Student: How does a binder hold on to a surface where charged side chains, exposed backbone and small hydrophobic patches lie side by side? That is the problem this site on a CoA-binding protein poses for an 83-residue minibinder.

The target is: MEQNESKTDVSSEEIEDILENYKTVAVVGLSPKEDSPSYKVASYLQSKGFRVIPISPLGQDILVEKVYPRLLEVPFEIDIVDIFRKPEAVLEIVKEAIEKRAKVVWMQEGVINNEAAELARKAGIRVVMDRCIKKDHQKLFG

The starting binder is: QDEKVPAAKAATLLARELAEELQEEANLSEQEMDKYYVKFQQEIAKAFKKEAGDSDVISKKELEKYAKIFEKEREKMAKEAQQ

This is the structural model for those sequences.
Amino acid sequence: MEQNESKTDVSSEEIEDILENYKTVAVVGLSPKEDSPSYKVASYLQSKGFRVIPISPLGQDILVEKVYPRLLEVPFEIDIVDIFRKPEAVLEIVKEAIEKRAKVVWMQEGVINNEAAELARKAGIRVVMDRCIKKDHQKLFG
Amino acid sequence: QDEKVPAAKAATLLARELAEELQEEANLSEQEMDKYYVKFQQEIAKAFKKEAGDSDVISKKELEKYAKIFEKEREKMAKEAQQ
Repeated sequence: MEQNESKTDVSSEEIEDILENYKTVAVVGLSPKEDSPSYKVASYLQSKGFRVIPISPLGQDILVEKVYPRLLEVPFEIDIVDIFRKPEAVLEIVKEAIEKRAKVVWMQEGVINNEAAELARKAGIRVVMDRCIKKDHQKLFG
Repeated sequence: QDEKVPAAKAATLLARELAEELQEEANLSEQEMDKYYVKFQQEIAKAFKKEAGDSDVISKKELEKYAKIFEKEREKMAKEAQQ
């Protein structure tokens, strides 16, 4: 049994449950540049049957999906909020995720905000922090 | 020359078109439309993955073939949604 998984990380079984059961993913900070980490991750998820909802101040479609400037403007339920933003920006994104009643907040590699994670958990939202959703999906389903 | 496109993008484009057409025809809410969009996305992505194999691309001919197949599915769903 992995002892490090008992600290702040979710177990492999919980990650598997998330990725099996939730398919509408808002990608916050999605770049239209094909060589960016956010674009590569979003493209991968799309290829695996996830509906990717780009959240970005840019108004042009990304990966053939309409771009929304904020989570709160998405007119349907979001399952996973996948965050590619600086740690300082995460708290405001999580507040919107709570109001949107998202099921999961997923902070990508290098995105760490313990205050935001605590706030999300108190609201009943599952938190994955400092992990790549693509790498986790590839490991479990790939 | 056979023109090819990325399978995942083509699948998403087709799923979006079908879901938007269904929404308009059957007066679906945005939440209802998203559920059909996800369903189309999964079905079409699976079909295109099977067709493309390891190449991750499909031809425009293949896209047109599957578009006709999934158009019939959309039409059936529209009838059921209007009952």

Tutor: Two binder helices share the work. On helix 1, Ala8, Thr12 and Arg16 meet the target around Gln46, Ser47 and Val64. Helix 2 runs past target Phe76, Arg51 and Gly49. All the structures and binding outcomes here are computed, not measured. Each design is compared with the best so far, the working design.

Student: T12R would impair recognition of the target. True?

Tutor: True, predicted recognition falls sharply. Binder Thr12 rests against target Gln46 and Val64, and with arginine no reliable bound arrangement emerges. The long, charged side chain may not fit there.

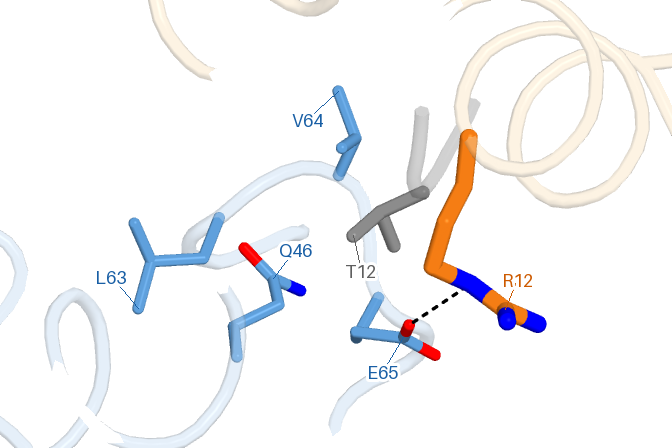
T12R beside target Gln46, Leu63, Val64 and Glu65, with the old side chain gray, the new one orange and target residues blue. Here and below, any dashes link polar atoms that lie close in one sampled model; the text counts only contacts that most of the models share.

Student: Does D34F improve, impair or maintain binding?

Tutor: It likely impairs it greatly. Binder Asp34, on helix 2, hydrogen-bonds to target Thr24, forms a salt bridge with Arg51 and touches Phe76. Phenylalanine can make neither polar link, which may be why the complex becomes uncertain.

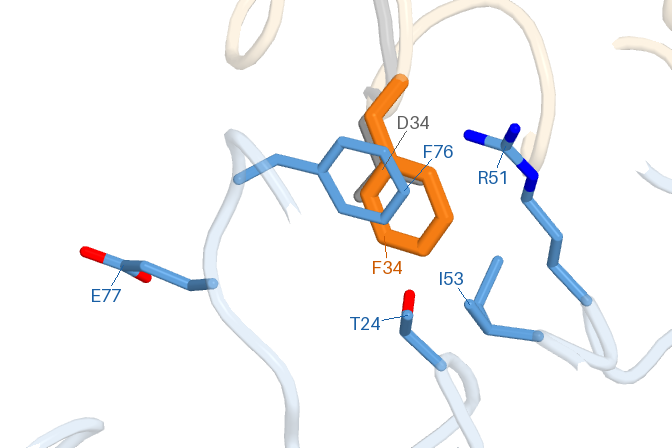
D34F laid onto the earlier pose, near target Thr24, Arg51 and Phe76.

Student: Does A8L weaken or strengthen the binder's grip?

Tutor: It weakens the predicted grip severely. Binder Ala8 lies against target Ser47, while the leucine version has no dependable placement. I infer that helix 1 sits too close here for the extra bulk.

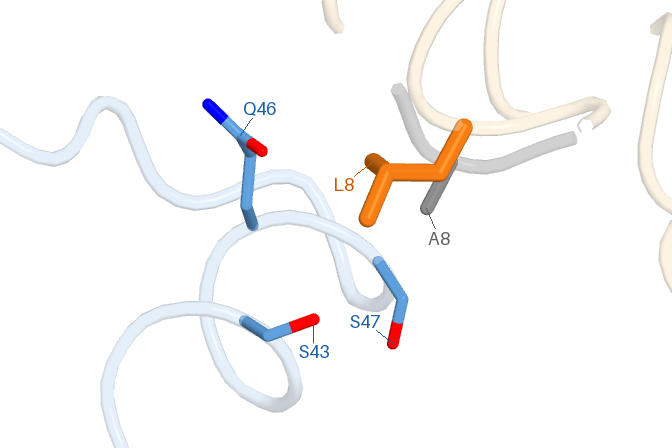
A8L near target Ser43, Gln46 and Ser47.

Student: Should I expect D34L to leave binding intact, or change it?

Tutor: Expect a large change for the worse. Leucine is nearer to aspartate in size, but cannot bond to target Thr24 or Arg51, and the binder's position is unresolved. Similar size alone seems insufficient.

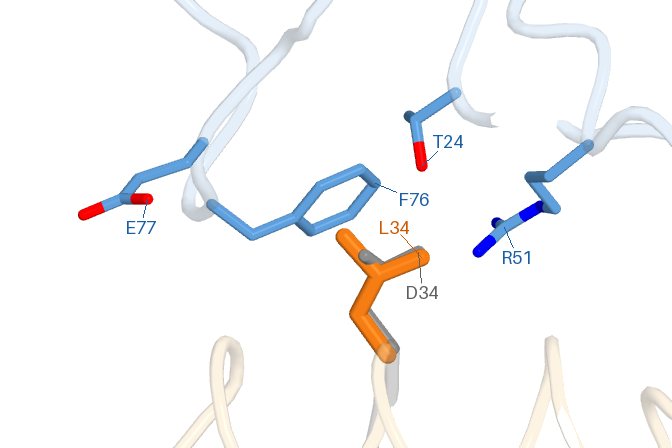
D34L among target Thr24, Arg51, Phe76 and Glu77.

Student: Y37W would impair recognition. Is that so?

Tutor: Yes, the predicted loss is large. Binder Tyr37, on helix 2, lies against target Arg51 and Glu65 and hydrogen-bonds to the latter. Tryptophan yields no trustworthy complex, so either the missing hydroxyl or the wider ring could be responsible.

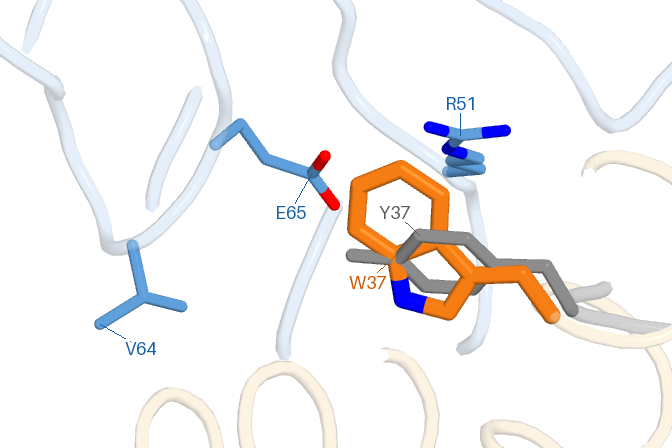
Y37W laid onto the earlier pose, beside target Arg51, Val64 and Glu65.

Student: What is your estimate for D34Y?

Tutor: It likely impairs binding badly, and leaves no clear bound geometry. Tyrosine has a hydroxyl, but probably carries it too far out to replace aspartate's links to target Thr24 and Arg51.

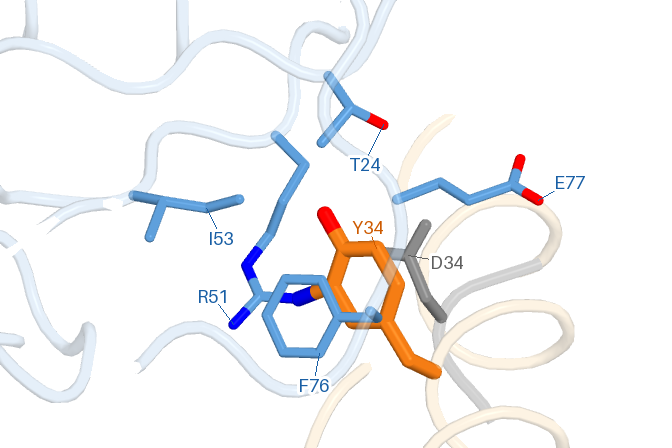
D34Y with target Thr24, Arg51, Ile53 and Phe76.

Student: Would T12E loosen or tighten the grip?

Tutor: Loosen it greatly, by prediction. Threonine's fit against target Gln46 and Val64 gives way to an uncertain complex. Nearby target Glu65 might repel glutamate, but since arginine also fares poorly, length or charge of either sign is a likelier problem.

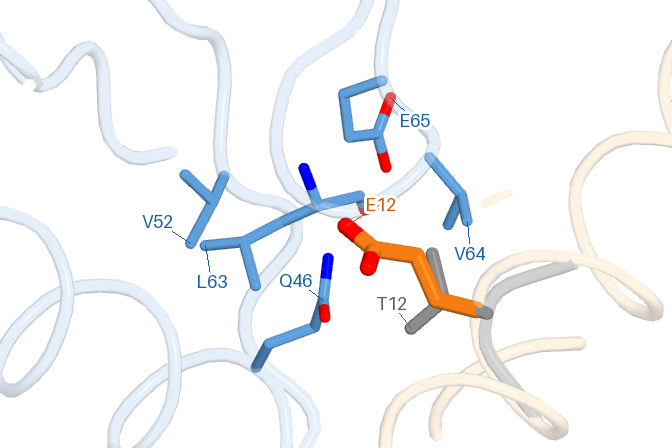
T12E laid onto the earlier pose, near target Gln46, Val64 and Glu65.

Student: Should A11Q change binding or leave it intact?

Tutor: It is predicted to change it for the better, and it enters the working design. Binder Ala11, on helix 1, has no steady target contact, whereas glutamine just brushes target Gln46 and Ser47. Its polar reach may help, though such light contact hardly explains the gain.

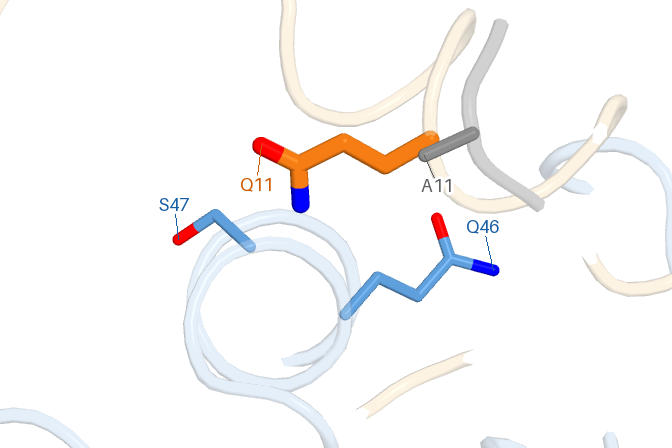
A11Q beside target Gln46 and Ser47.

Student: D34N would impair recognition. True?

Tutor: Not true; predicted recognition improves greatly, and Asn34 joins Gln11 in the working design. Asparagine keeps the hydrogen bond to target Thr24 and the contact with Phe76, and trades the Arg51 salt bridge for a hydrogen bond. Binder Lys9 also shifts from target Val64 to Leu63. A neutral amide may be cheaper to shield from water than a carboxylate.

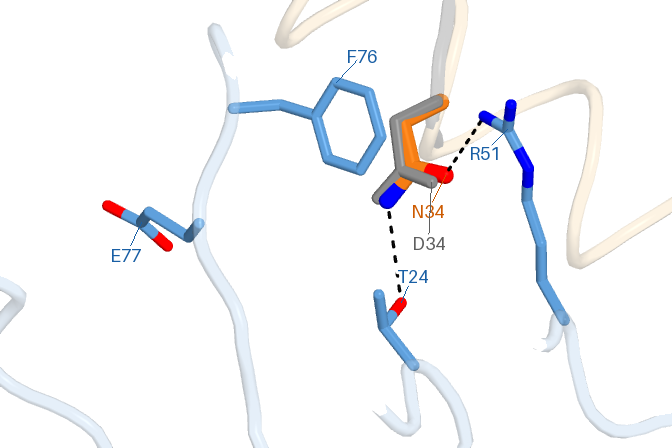
D34N among target Thr24, Arg51, Phe76 and Glu77.

Student: Would Q42Y improve, impair or maintain binding?

Tutor: It likely maintains it, so the working design keeps Gln42. This helix 2 residue touches target Lys23 and Gly49, while tyrosine touches only Lys23. The ring seems to offer no net advantage.

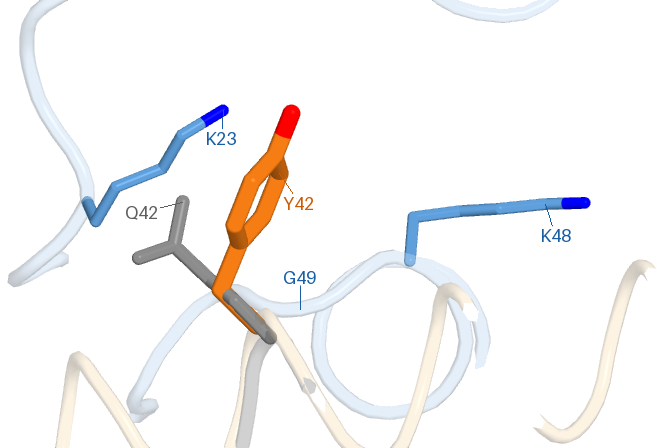
Q42Y near target Lys23, Lys48 and Gly49.

Student: Is the grip weaker or stronger with Q41Y?

Tutor: Much weaker, as modelled. Binder Gln41, on helix 2, hydrogen-bonds to the backbone of target Gln46 and Phe50. Tyrosine lies against those residues and Gly49 without either bond. Binder Leu13 gains contact with target Val64, but binder Lys9 and Thr12 lose target Leu63 and Gln46, respectively. The rigid ring may unsettle the fit of helix 1.

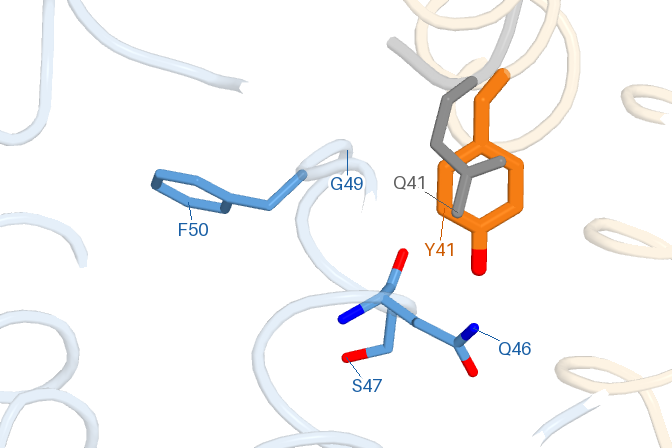
Q41Y beside target Gln46, Ser47, Gly49 and Phe50.

Student: Should I expect A45E to leave binding as it is?

Tutor: Expect a change for the worse. Binder Ala45, on helix 2, touches target Lys48, and so does glutamate, but without forming a salt bridge. Binder Lys9 loses target Leu63, and binder Gln41 loses its bond to the target's Gln46 backbone. Those losses may account for the decline.

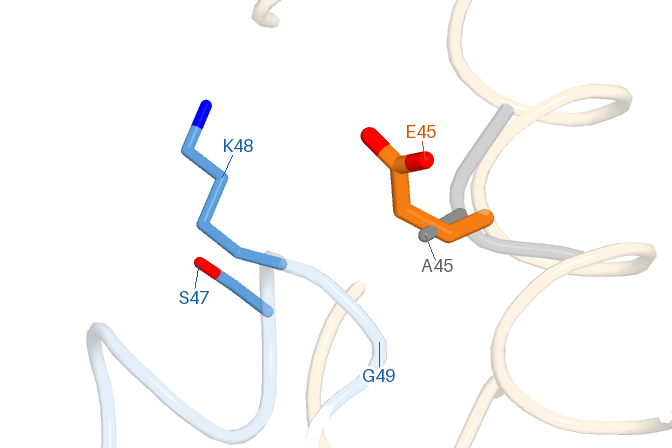
A45E near target Ser47, Lys48 and Gly49.

Student: E30I would impair recognition. Is that true?

Tutor: It is, according to the prediction. Binder Glu30, on helix 2, touches target Pro75, and isoleucine reaches Phe76 as well. Binder Gln11 gains contact with target Ser47 and a bond to the Gln46 backbone, while binder Gln41 loses its own bond there. These mixed changes don't clearly explain the result.

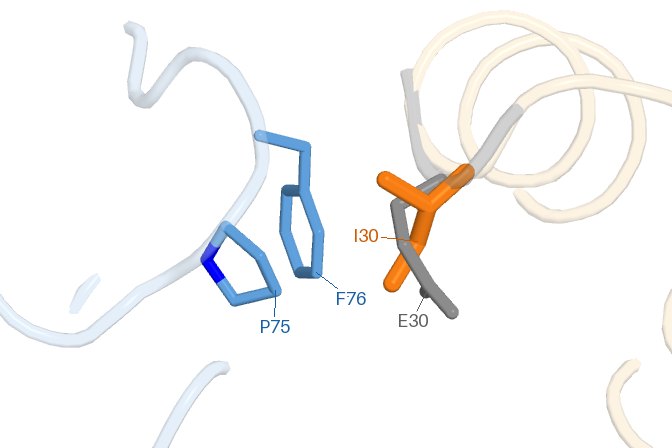
E30I beside target Pro75 and Phe76.

Student: How do you estimate N34E affects binding?

Tutor: It likely impairs it. Glutamate keeps the links to target Thr24 and Phe76 and restores the Arg51 salt bridge, while binder Thr12 gains target Glu65. Together with aspartate, this suggests that the spot prefers an amide to a negative charge.

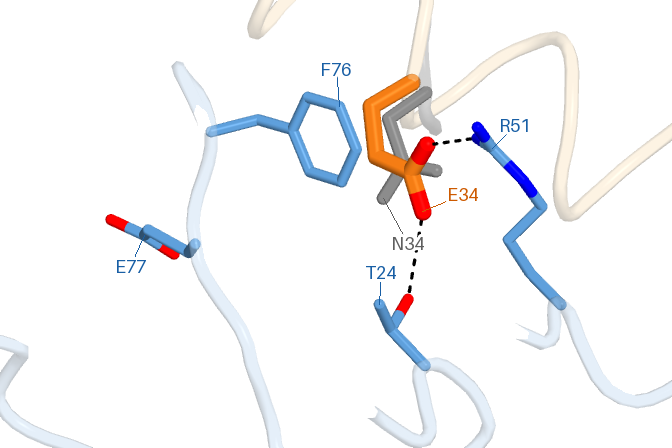
N34E among target Thr24, Arg51, Phe76 and Glu77.

Student: Does Q41V weaken or strengthen the grip?

Tutor: Neither; the predicted grip is essentially unchanged, and the replacement is not kept. Valine still touches target Gly49 and Phe50 but gives up glutamine's backbone bonds, while binder Thr12 gains target Glu65. Those bonds appear dispensable.

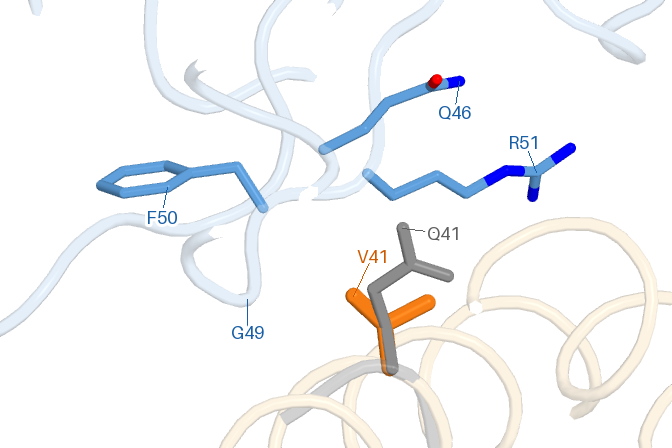
Q41V near target Gln46, Gly49, Phe50 and Arg51.

Student: Will N34T leave binding intact, or change it?

Tutor: Predicted binding becomes far worse. Threonine bonds to target Arg51 and touches Phe76, but misses Thr24. Every variant at binder position 34 without an evident Thr24 bond fares very poorly, so that bond probably matters.

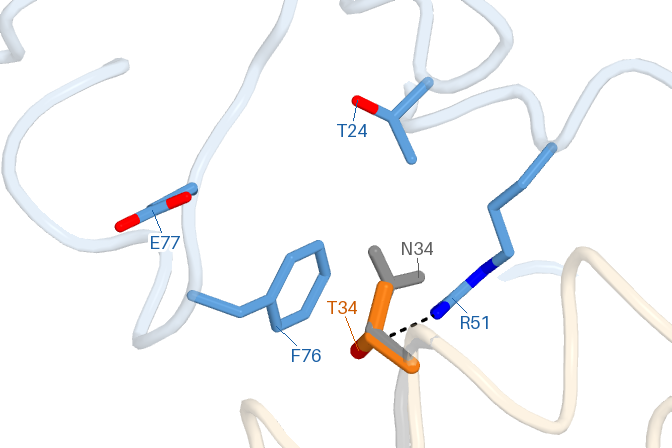
N34T among target Thr24, Arg51, Phe76 and Glu77.

Student: Q41M would impair recognition. True?

Tutor: Not true; predicted recognition improves, and Met41 enters the working design. It loses glutamine's backbone bonds and lies against target Gln46 and Gly49, while binder Thr12 gains target Glu65. A flexible nonpolar chain may follow this surface better than short valine or rigid tyrosine.

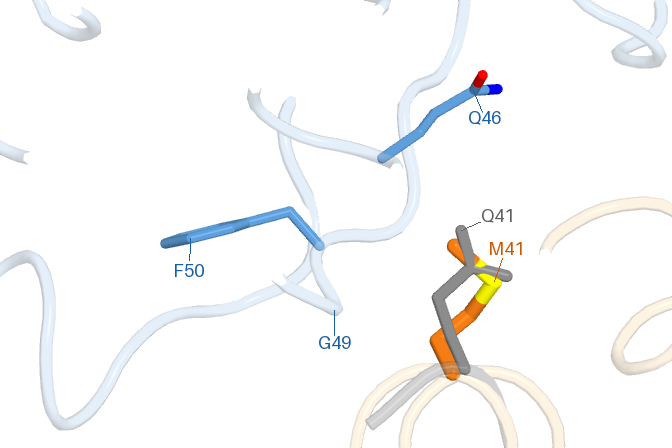
Q41M beside target Gln46, Gly49 and Phe50.

Student: Which design is best overall?

Tutor: A11Q/D34N/Q41M, which is predicted to bind far better than the start, with a confidently modelled interface. In it, binder Gln11 hydrogen-bonds to the backbone of target Ser47.

Its sequence is: QDEKVPAAKAQTLLARELAEELQEEANLSEQEMNKYYVKFMQEIAKAFKKEAGDSDVISKKELEKYAKIFEKEREKMAKEAQQ

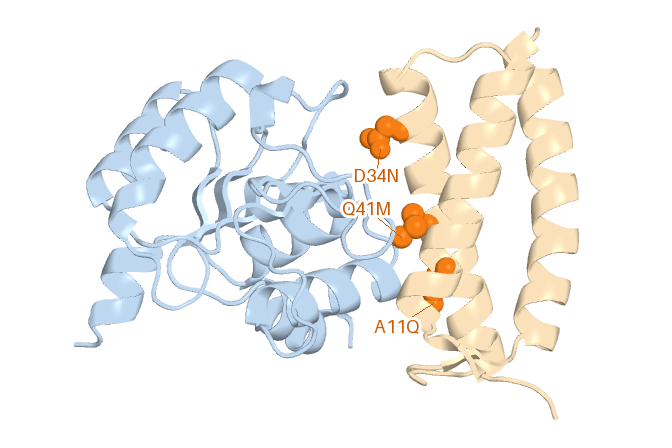
The whole final complex, with the target pale blue, the binder pale orange and the A11Q/D34N/Q41M side chains as orange spheres.

Student: So what does this target want from a binder?

Tutor: On helix 2, the predictions favor a neutral amide at position 34 that bonds to both target Thr24 and Arg51, tyrosine at 37 for target Glu65, and a flexible nonpolar chain at 41 over target Gln46 and Gly49. On helix 1, they favor compact Ala8 and Thr12, with Gln11 reaching toward target Ser47. Binder Arg16 and Gln31 bond to the target backbone, though their importance is untested, and position 42 tolerates tyrosine.

The predictions argue against leucine at binder position 8, long charged chains at 12, hydrophobic residues or threonine at 34, tryptophan at 37 and tyrosine at 41. Less strongly, they disfavor isoleucine at 30 and glutamate at 34 or 45. Here, fit and well-placed hydrogen bonds seem to count for more than added bulk or paired charges.